# Redesigning a minibinder for a Similichlamydia HIT family hydrolase

The starting design is a helical minibinder of 91 residues, modelled against a HIT family hydrolase from Similichlamydia.

Target: MKTVFQKIIEGELPAEKILETEQLLVIKDIAPVSSHHFLIIPKKFYVTLDDLPDEELAISVEIFRVAKKLAKIFSLEGHYRLILNVGAQGGQSVFHLHVHFIGGDLLEGQSILQTH

Starting design: SRLSNEEMVEIVRSEEFRNFLKENIGVTDEAIDEFQDKVQEHKEDNDKKGYPLSVREILYYAVYVFGLNPEQVRKTQKMLLKLIREAKRRQ

The predicted pose of the binder on its target:
């Protein structure tokens, strides 16, 4: 069965799409903790960082390139976090590799610990 | 401390959550049944793979079936977290 992110990539579930490259989809987090909370999602399926083969690590260059682009687009240079949760005990809530971009101030009553 | 996938589905199927959806979101019983069926199907796949069923996954199905706006997503998340906290106190 497809993950919820695979379904979003394929148009089966809705999401607010921010940016798309050949290898990545960027969507707004459905439950944001900050004014700018995005998910950077590889279109190729990996469960966790541990499942990403060493020979395919080049995707991480693209993830960082996109993160820097998001920071520039939204004027967030120096004011964001990137969080990669690995595995259920590491706080991963959707088992499809993704990186949280969390920029700007936390929304009222929210915490960085709520990213999982 | 984490609820099992079965306990998460019990919350999704609870009378309290159904009443919240009808009263605060304004959806029909038929829509709620469809939503619950999709969550159940996803839960069964997570069980086969050994993954916990998350609030985020439940919310994606709620948005899909009910067409929630951001305020409604926030309210639904808050209600789910409330019910989860209450269920944890009973452990």
């Amino acid at each position: 069965m497809k993950t919820v992110f695979q379904k979003i990539i394929e148009g089966e579930l809705p999401a607010e799409k921010i940016l798309e490259t050949e290898q990545l989809l960027v969507i707004k987090d459905i439950a944001p903790v900050s004014s700018h909370h995005f998910l950077i999602i590889p279109k190729k399926f990996y469960v966790t960082l541990d499942d990403l083969p060493d020979e395919e690590l080049a995707i991480s260059v693209e993830i960082f390139r996109v993160a820097k682009k998001l920071a520039k687009i939204f004027s967030l240079e120096g004011h964001y976090r990137l969080i990669l949760n690995v595995g259920a005990q590491g706080g991963q809530s959707v088992f499809h590799l993704h990186v949280h971009f969390i920029g700007g101030d936390l929304l009222e009553g929210q915490s960085i610990l709520q990213t999982h | 401390s984490r609820l099992s996938n079965e306990e998460m589905v019990e919350i999704v199927r609870s009378e309290e959550f159904r009443n919240f959806l009808k009263e605060n979101i304004g959806v029909t019983d038929e829509a709620i049944d469809e939503f619950q069926d999709k969550v159940q199907e996803h839960k069964e796949d997570n069980d086969k793979k050994g993954y916990p069923l998350s609030v985020r996954e439940i919310l994606y199905y709620a948005v899909y079936v009910f067409g929630l706006n951001p305020e409604q997503v926030r309210k639904t998340q808050k209600m789910l977290l409330k019910l989860i906290r209450e269920a944890k106190r009973r452990q």

The binder's helix 4 lies across hydrophobic target residues, including V4, F5, I8, L13 and I30. The loop before it meets the target's A88, S93 and F95, while helix 3 rests against the target's M1. All structures and effects on binding here are computed, not measured, and reflect a model's judgment of the interface.

Each trial makes substitutions in the binder's parent sequence, the best design so far, and is compared with it.

## Trial 1: L59->V

Problem: What does L59->V, a shorter side chain in helix 4, do?

Solution: The calculation strongly disfavors it. L59 grazes the target's I30 and A31, whereas valine reaches only I30. That small loss hardly explains the result, though valine's lower helix propensity may contribute.

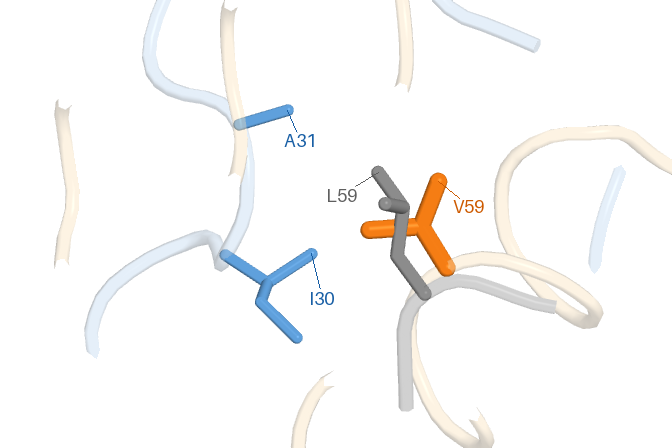
L59->V beside target I30 and A31, with the old side chain gray, the new one orange and target residues blue. Here and below, any dashes link polar atoms that lie close in one sampled model; the text counts only contacts that most of the models share.

## Trial 2: Y51->H

Problem: How does Y51->H fare in the loop before helix 4?

Solution: It is favored by the calculation and joins the parent sequence. Tyrosine packs against target V47 and F95, while histidine keeps only F95. The smaller ring may fit more comfortably, but the contacts show no clear cause.

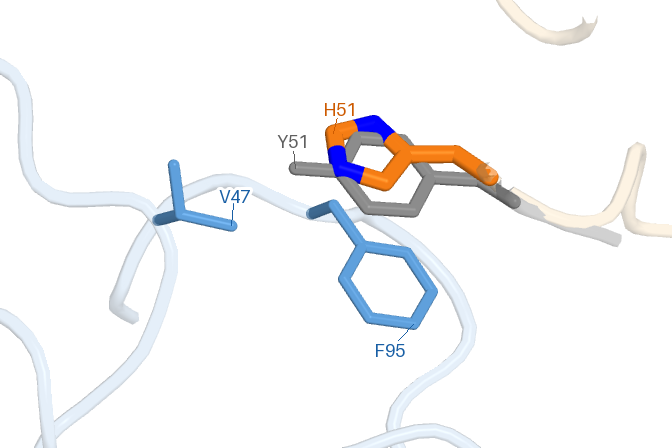
Y51->H with target V47 and F95.

## Trial 3: K38->L/R56->E

Problem: What follows from K38->L/R56->E, which removes positive charges from helices 3 and 4?

Solution: The calculation favors the pair, and both are carried forward. Position 38 has no lasting target contact either way. R56 gives up a salt bridge to target D29 and hydrogen bonds to the target backbone. E56, despite sharing D29's charge, hydrogen-bonds to target S93 and packs against V94. Binder R74 also gains a hydrogen bond to the backbone of target P32. Neither substitution can be credited alone.

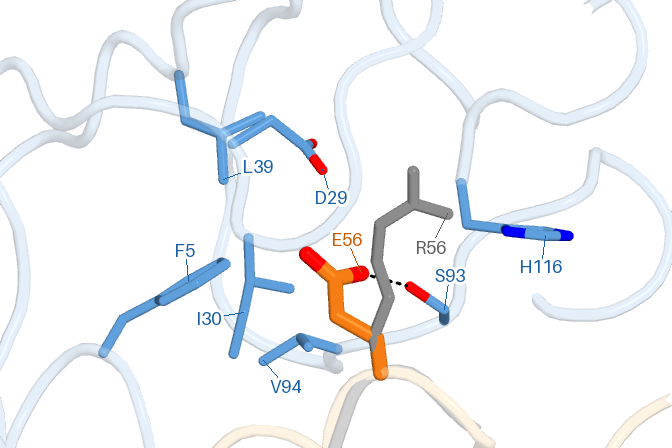
R56->E among target residues including D29, S93, V94 and H116.

## Trial 4: E57->H/Y64->D

Problem: How does helix 4 respond to E57->H/Y64->D?

Solution: This combination is disfavored. Position 57 still meets target V4, and position 64 still meets target L13 and P14, but binder R74 loses its hydrogen bond. Aspartate may suit those nonpolar neighbors poorly, although either substitution could be responsible.

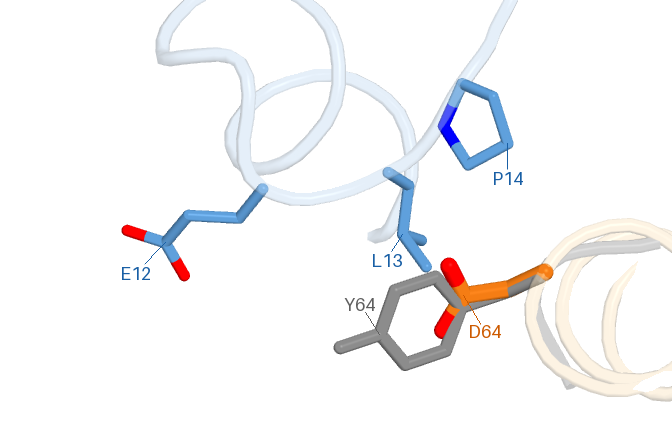
Y64->D near target E12, L13 and P14.

## Trial 5: E56->K/R74->H

Problem: What is the effect of E56->K/R74->H, in helices 4 and 5?

Solution: The calculation has no real preference, so the parent sequence stays. K56 forms a salt bridge with target D29 in place of glutamate's contacts with S93 and V94. H74 loses the bond to target P32 and only brushes Q110. Gains and losses may cancel.

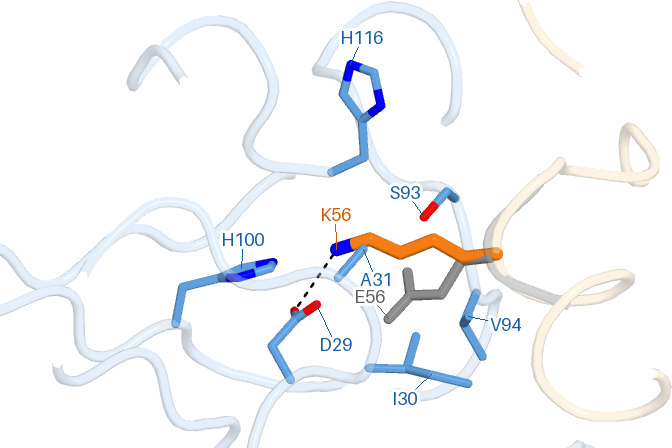
E56->K with target D29, S93, V94 and their neighbors.

## Trial 6: F35->L

Problem: Does F35->L in helix 3 matter?

Solution: The prediction is essentially unchanged, and F35 stays. Neither side chain makes steady contact with the target, and leucine preserves the position's hydrophobic character.

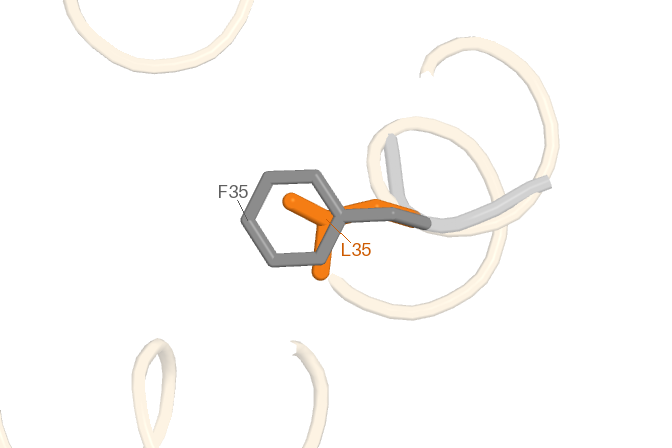
F35->L, with no target residue near enough to draw.

## Trial 7: Q91->R

Problem: What does Q91->R do at the binder's C-terminus?

Solution: It is neither favored nor disfavored, and is not kept. Neither residue engages the target. Binder R74's hydrogen bond to target P32 disappears, which suggests that bond is dispensable.

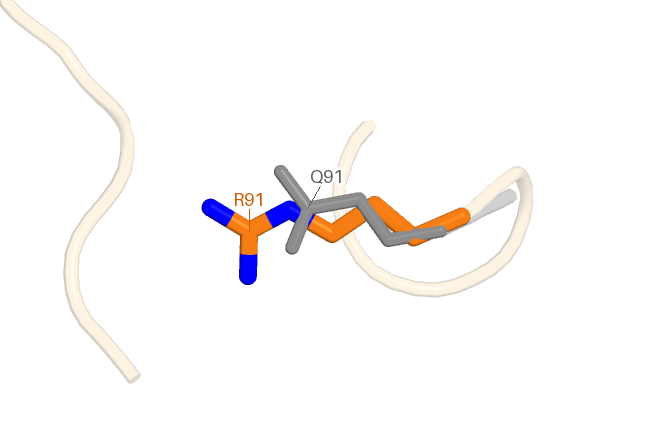
Q91->R, with no target residue close enough to show.

## Trial 8: K49->I

Problem: How does K49->I fare at the end of helix 3?

Solution: The calculation disfavors it. Lysine hydrogen-bonds to the backbone of target M1, whereas isoleucine can only pack against that residue. Binder P52 also loses target A88, and new packing against target A31 and P32 apparently does not compensate.

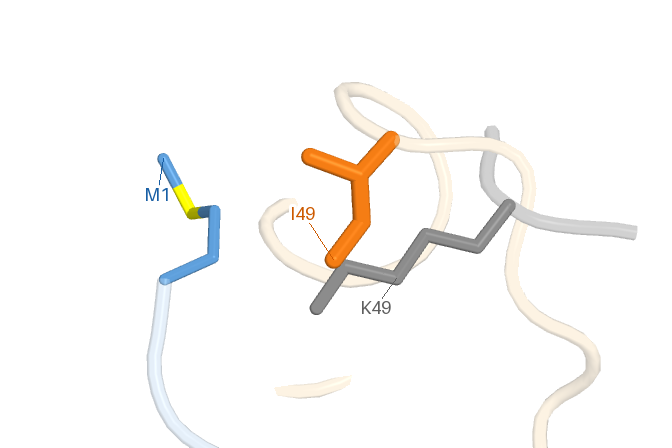
K49->I beside target M1.

## Trial 9: P52->Y

Problem: What happens when P52->Y puts an aromatic ring in the loop before helix 4?

Solution: The change is heavily disfavored. Proline nestles against target A88 and F95, but tyrosine finds no stable partner, and binder E57 loses target V4. Proline's compact, rigid ring probably both fits the surface and shapes the loop.

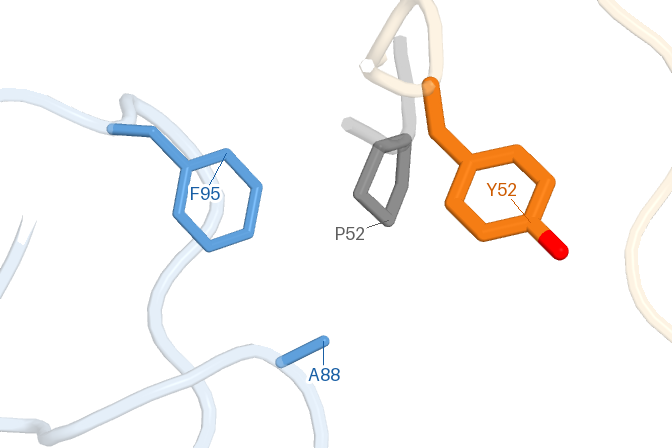
P52->Y with target A88 and F95.

## Trial 10: Y64->G

Problem: What comes of Y64->G, which removes a side chain from helix 4?

Solution: The calculation favors it, making this the new parent sequence. Tyrosine packs against target L13 and P14, which glycine only skims. Removing bulk may let the helix settle better, as binder Y61 now also reaches L13. The earlier aspartate was smaller too, but brought a charge and a second substitution.

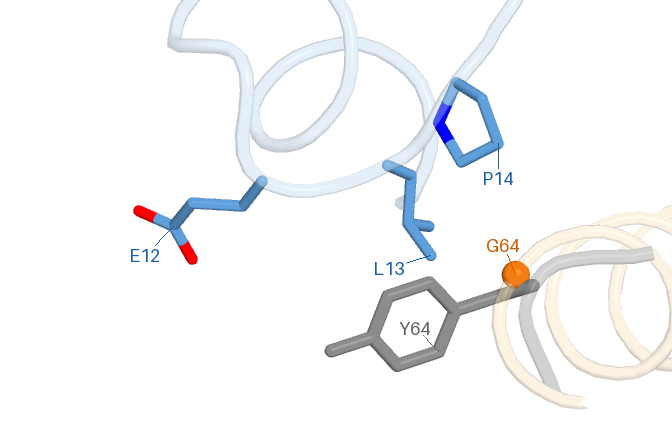
Y64->G near target E12, L13 and P14.

## Trial 11: S54->D/Y61->H

Problem: How does S54->D/Y61->H, spanning the loop and helix 4, compare?

Solution: It is strongly disfavored by the calculation. D54 still touches target S93 but loses serine's hydrogen bond to its backbone. Y61 packs against target V4 and L13 and hydrogen-bonds to K7, while H61 merely grazes V4. Binder H42 picks up a bond to K7, apparently too little to offset these losses. The blame cannot be divided between the substitutions.

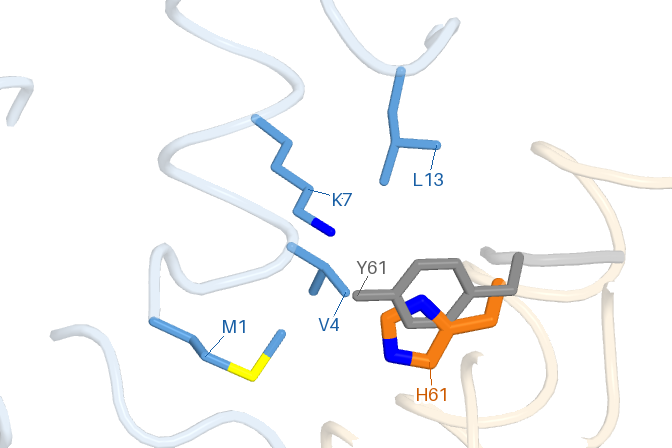
Y61->H with target M1, V4, K7 and L13.

## Trial 12: Y61->R

Problem: What does Y61->R do on its own in helix 4?

Solution: Arginine is disfavored. It gives up tyrosine's packing against target V4 and L13 and lies against target K7, positive charge beside positive charge. Tyrosine probably suits this spot because it combines a broad nonpolar ring with a hydrogen-bonding tip.

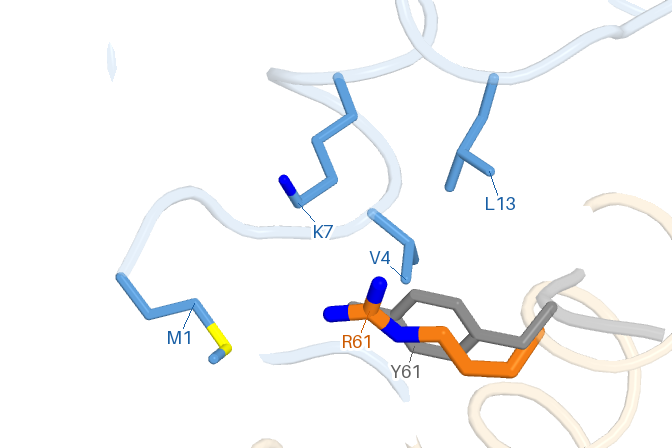
Y61->R beside target M1, V4, K7 and L13.

## Trial 13: Y60->L

Problem: How does Y60->L, aromatic to aliphatic, fare in helix 4?

Solution: The calculation disfavors leucine. Tyrosine spans target V4, F5, I8 and I30, while leucine keeps only V4 and I30. It seems too short to fill this hydrophobic patch.

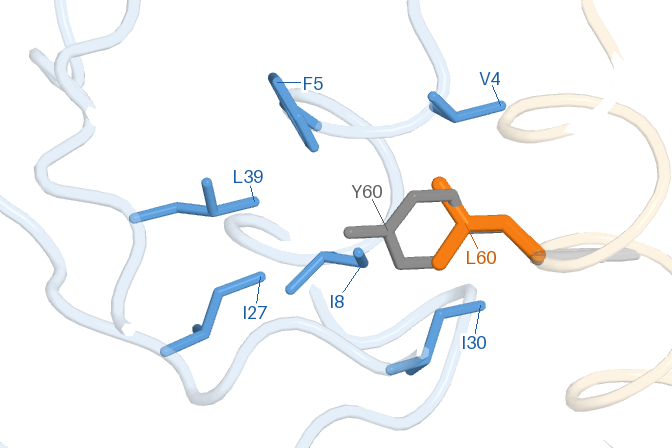
Y60->L among target residues including V4, F5, I8 and I30.

## Trial 14: D45->G/Y60->W

Problem: What results from D45->G/Y60->W, in helices 3 and 4?

Solution: The pair comes out about level with the parent sequence and is not adopted. W60 keeps tyrosine's partners and adds target A15 and I27, while G45 loses most of aspartate's contact with target M1. The effects may offset each other, or both may be small.

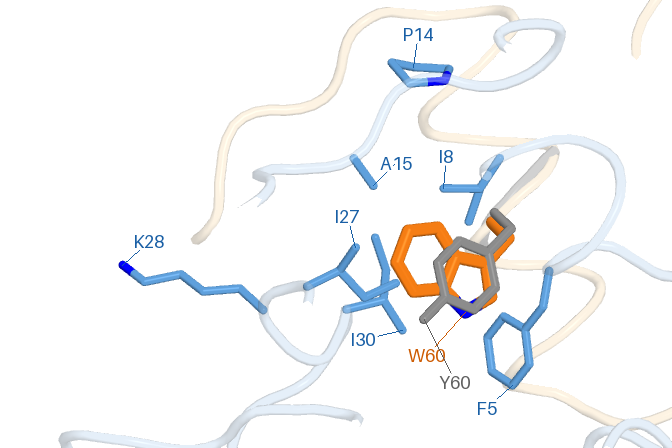
Y60->W with target residues including F5, I8, A15, I27 and I30.

## Trial 15: E57->L

Problem: Does the nonpolar E57->L change anything in helix 4?

Solution: The calculation is indifferent, so E57 remains. Both side chains pack against target V4, suggesting that the charge matters little. Binder K49 loses its bond to target M1 as E56 gains one to target S93, so that M1 bond alone may not explain the K49->I result.

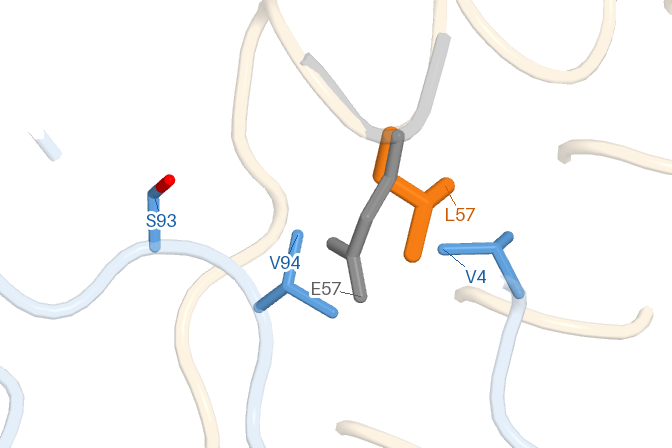
E57->L with target V4, S93 and V94.

## Trial 16: E56->K

Problem: What does E56->K do by itself in helix 4?

Solution: It is neither favored nor disfavored, and E56 stays. In this parent sequence, glutamate hydrogen-bonds to and packs against target H116. Lysine trades that for a salt bridge with target D29, so either charge appears able to find a partner.

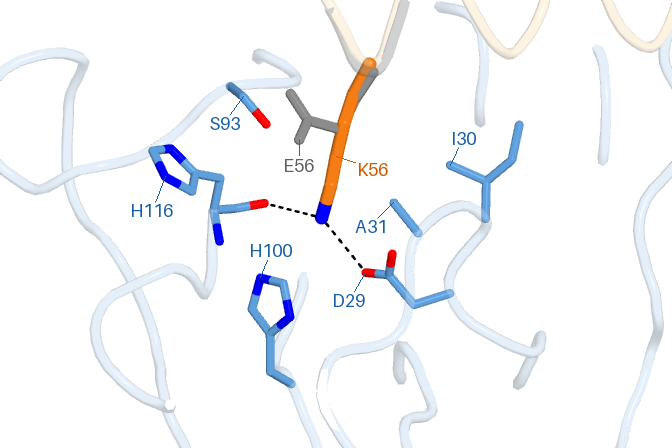
E56->K with target D29, H116 and nearby residues.

## The resulting design

The best design overall comes from trial 10 and carries K38->L/Y51->H/R56->E/Y64->G. The calculation strongly favors it over the start, and its interface is predicted with confidence.

Final design: SRLSNEEMVEIVRSEEFRNFLKENIGVTDEAIDEFQDLVQEHKEDNDKKGHPLSVEEILYYAVGVFGLNPEQVRKTQKMLLKLIREAKRRQ

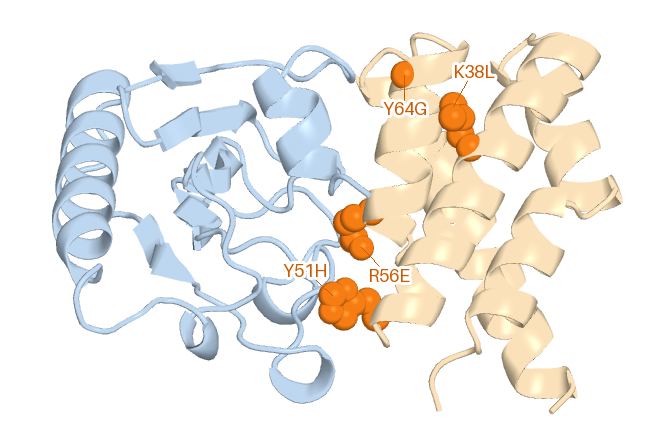
The final complex, with the target pale blue, the binder pale orange and side chains that differ from the start as orange spheres.

## What this target wants

The predictions favor an interface carried by helix 4 and the loop before it. Binder position 60 calls for a large aromatic over target V4, F5, I8 and I30. Position 61 does best with tyrosine, which covers target V4 and L13 and hydrogen-bonds to K7. Leucine is preferred at 59, beside target I30, and glycine over tyrosine at 64, opposite target L13 and P14.

In the loop, the predictions favor histidine at 51 and proline at 52 against target F95, and lysine at nearby 49, facing target M1. Serine at 54 is worth keeping for its bond to target S93, though it is never varied alone. Position 56 accepts glutamate or lysine, and 57 glutamate or leucine.

The changes to avoid, by these predictions, are shortening binder residue 59 or 60, placing a positive charge at 61 beside target K7, and replacing P52 with a bulky ring or K49 with isoleucine. More contact is not automatically favored: at 51 and 64, the preferred residue touches less of the target.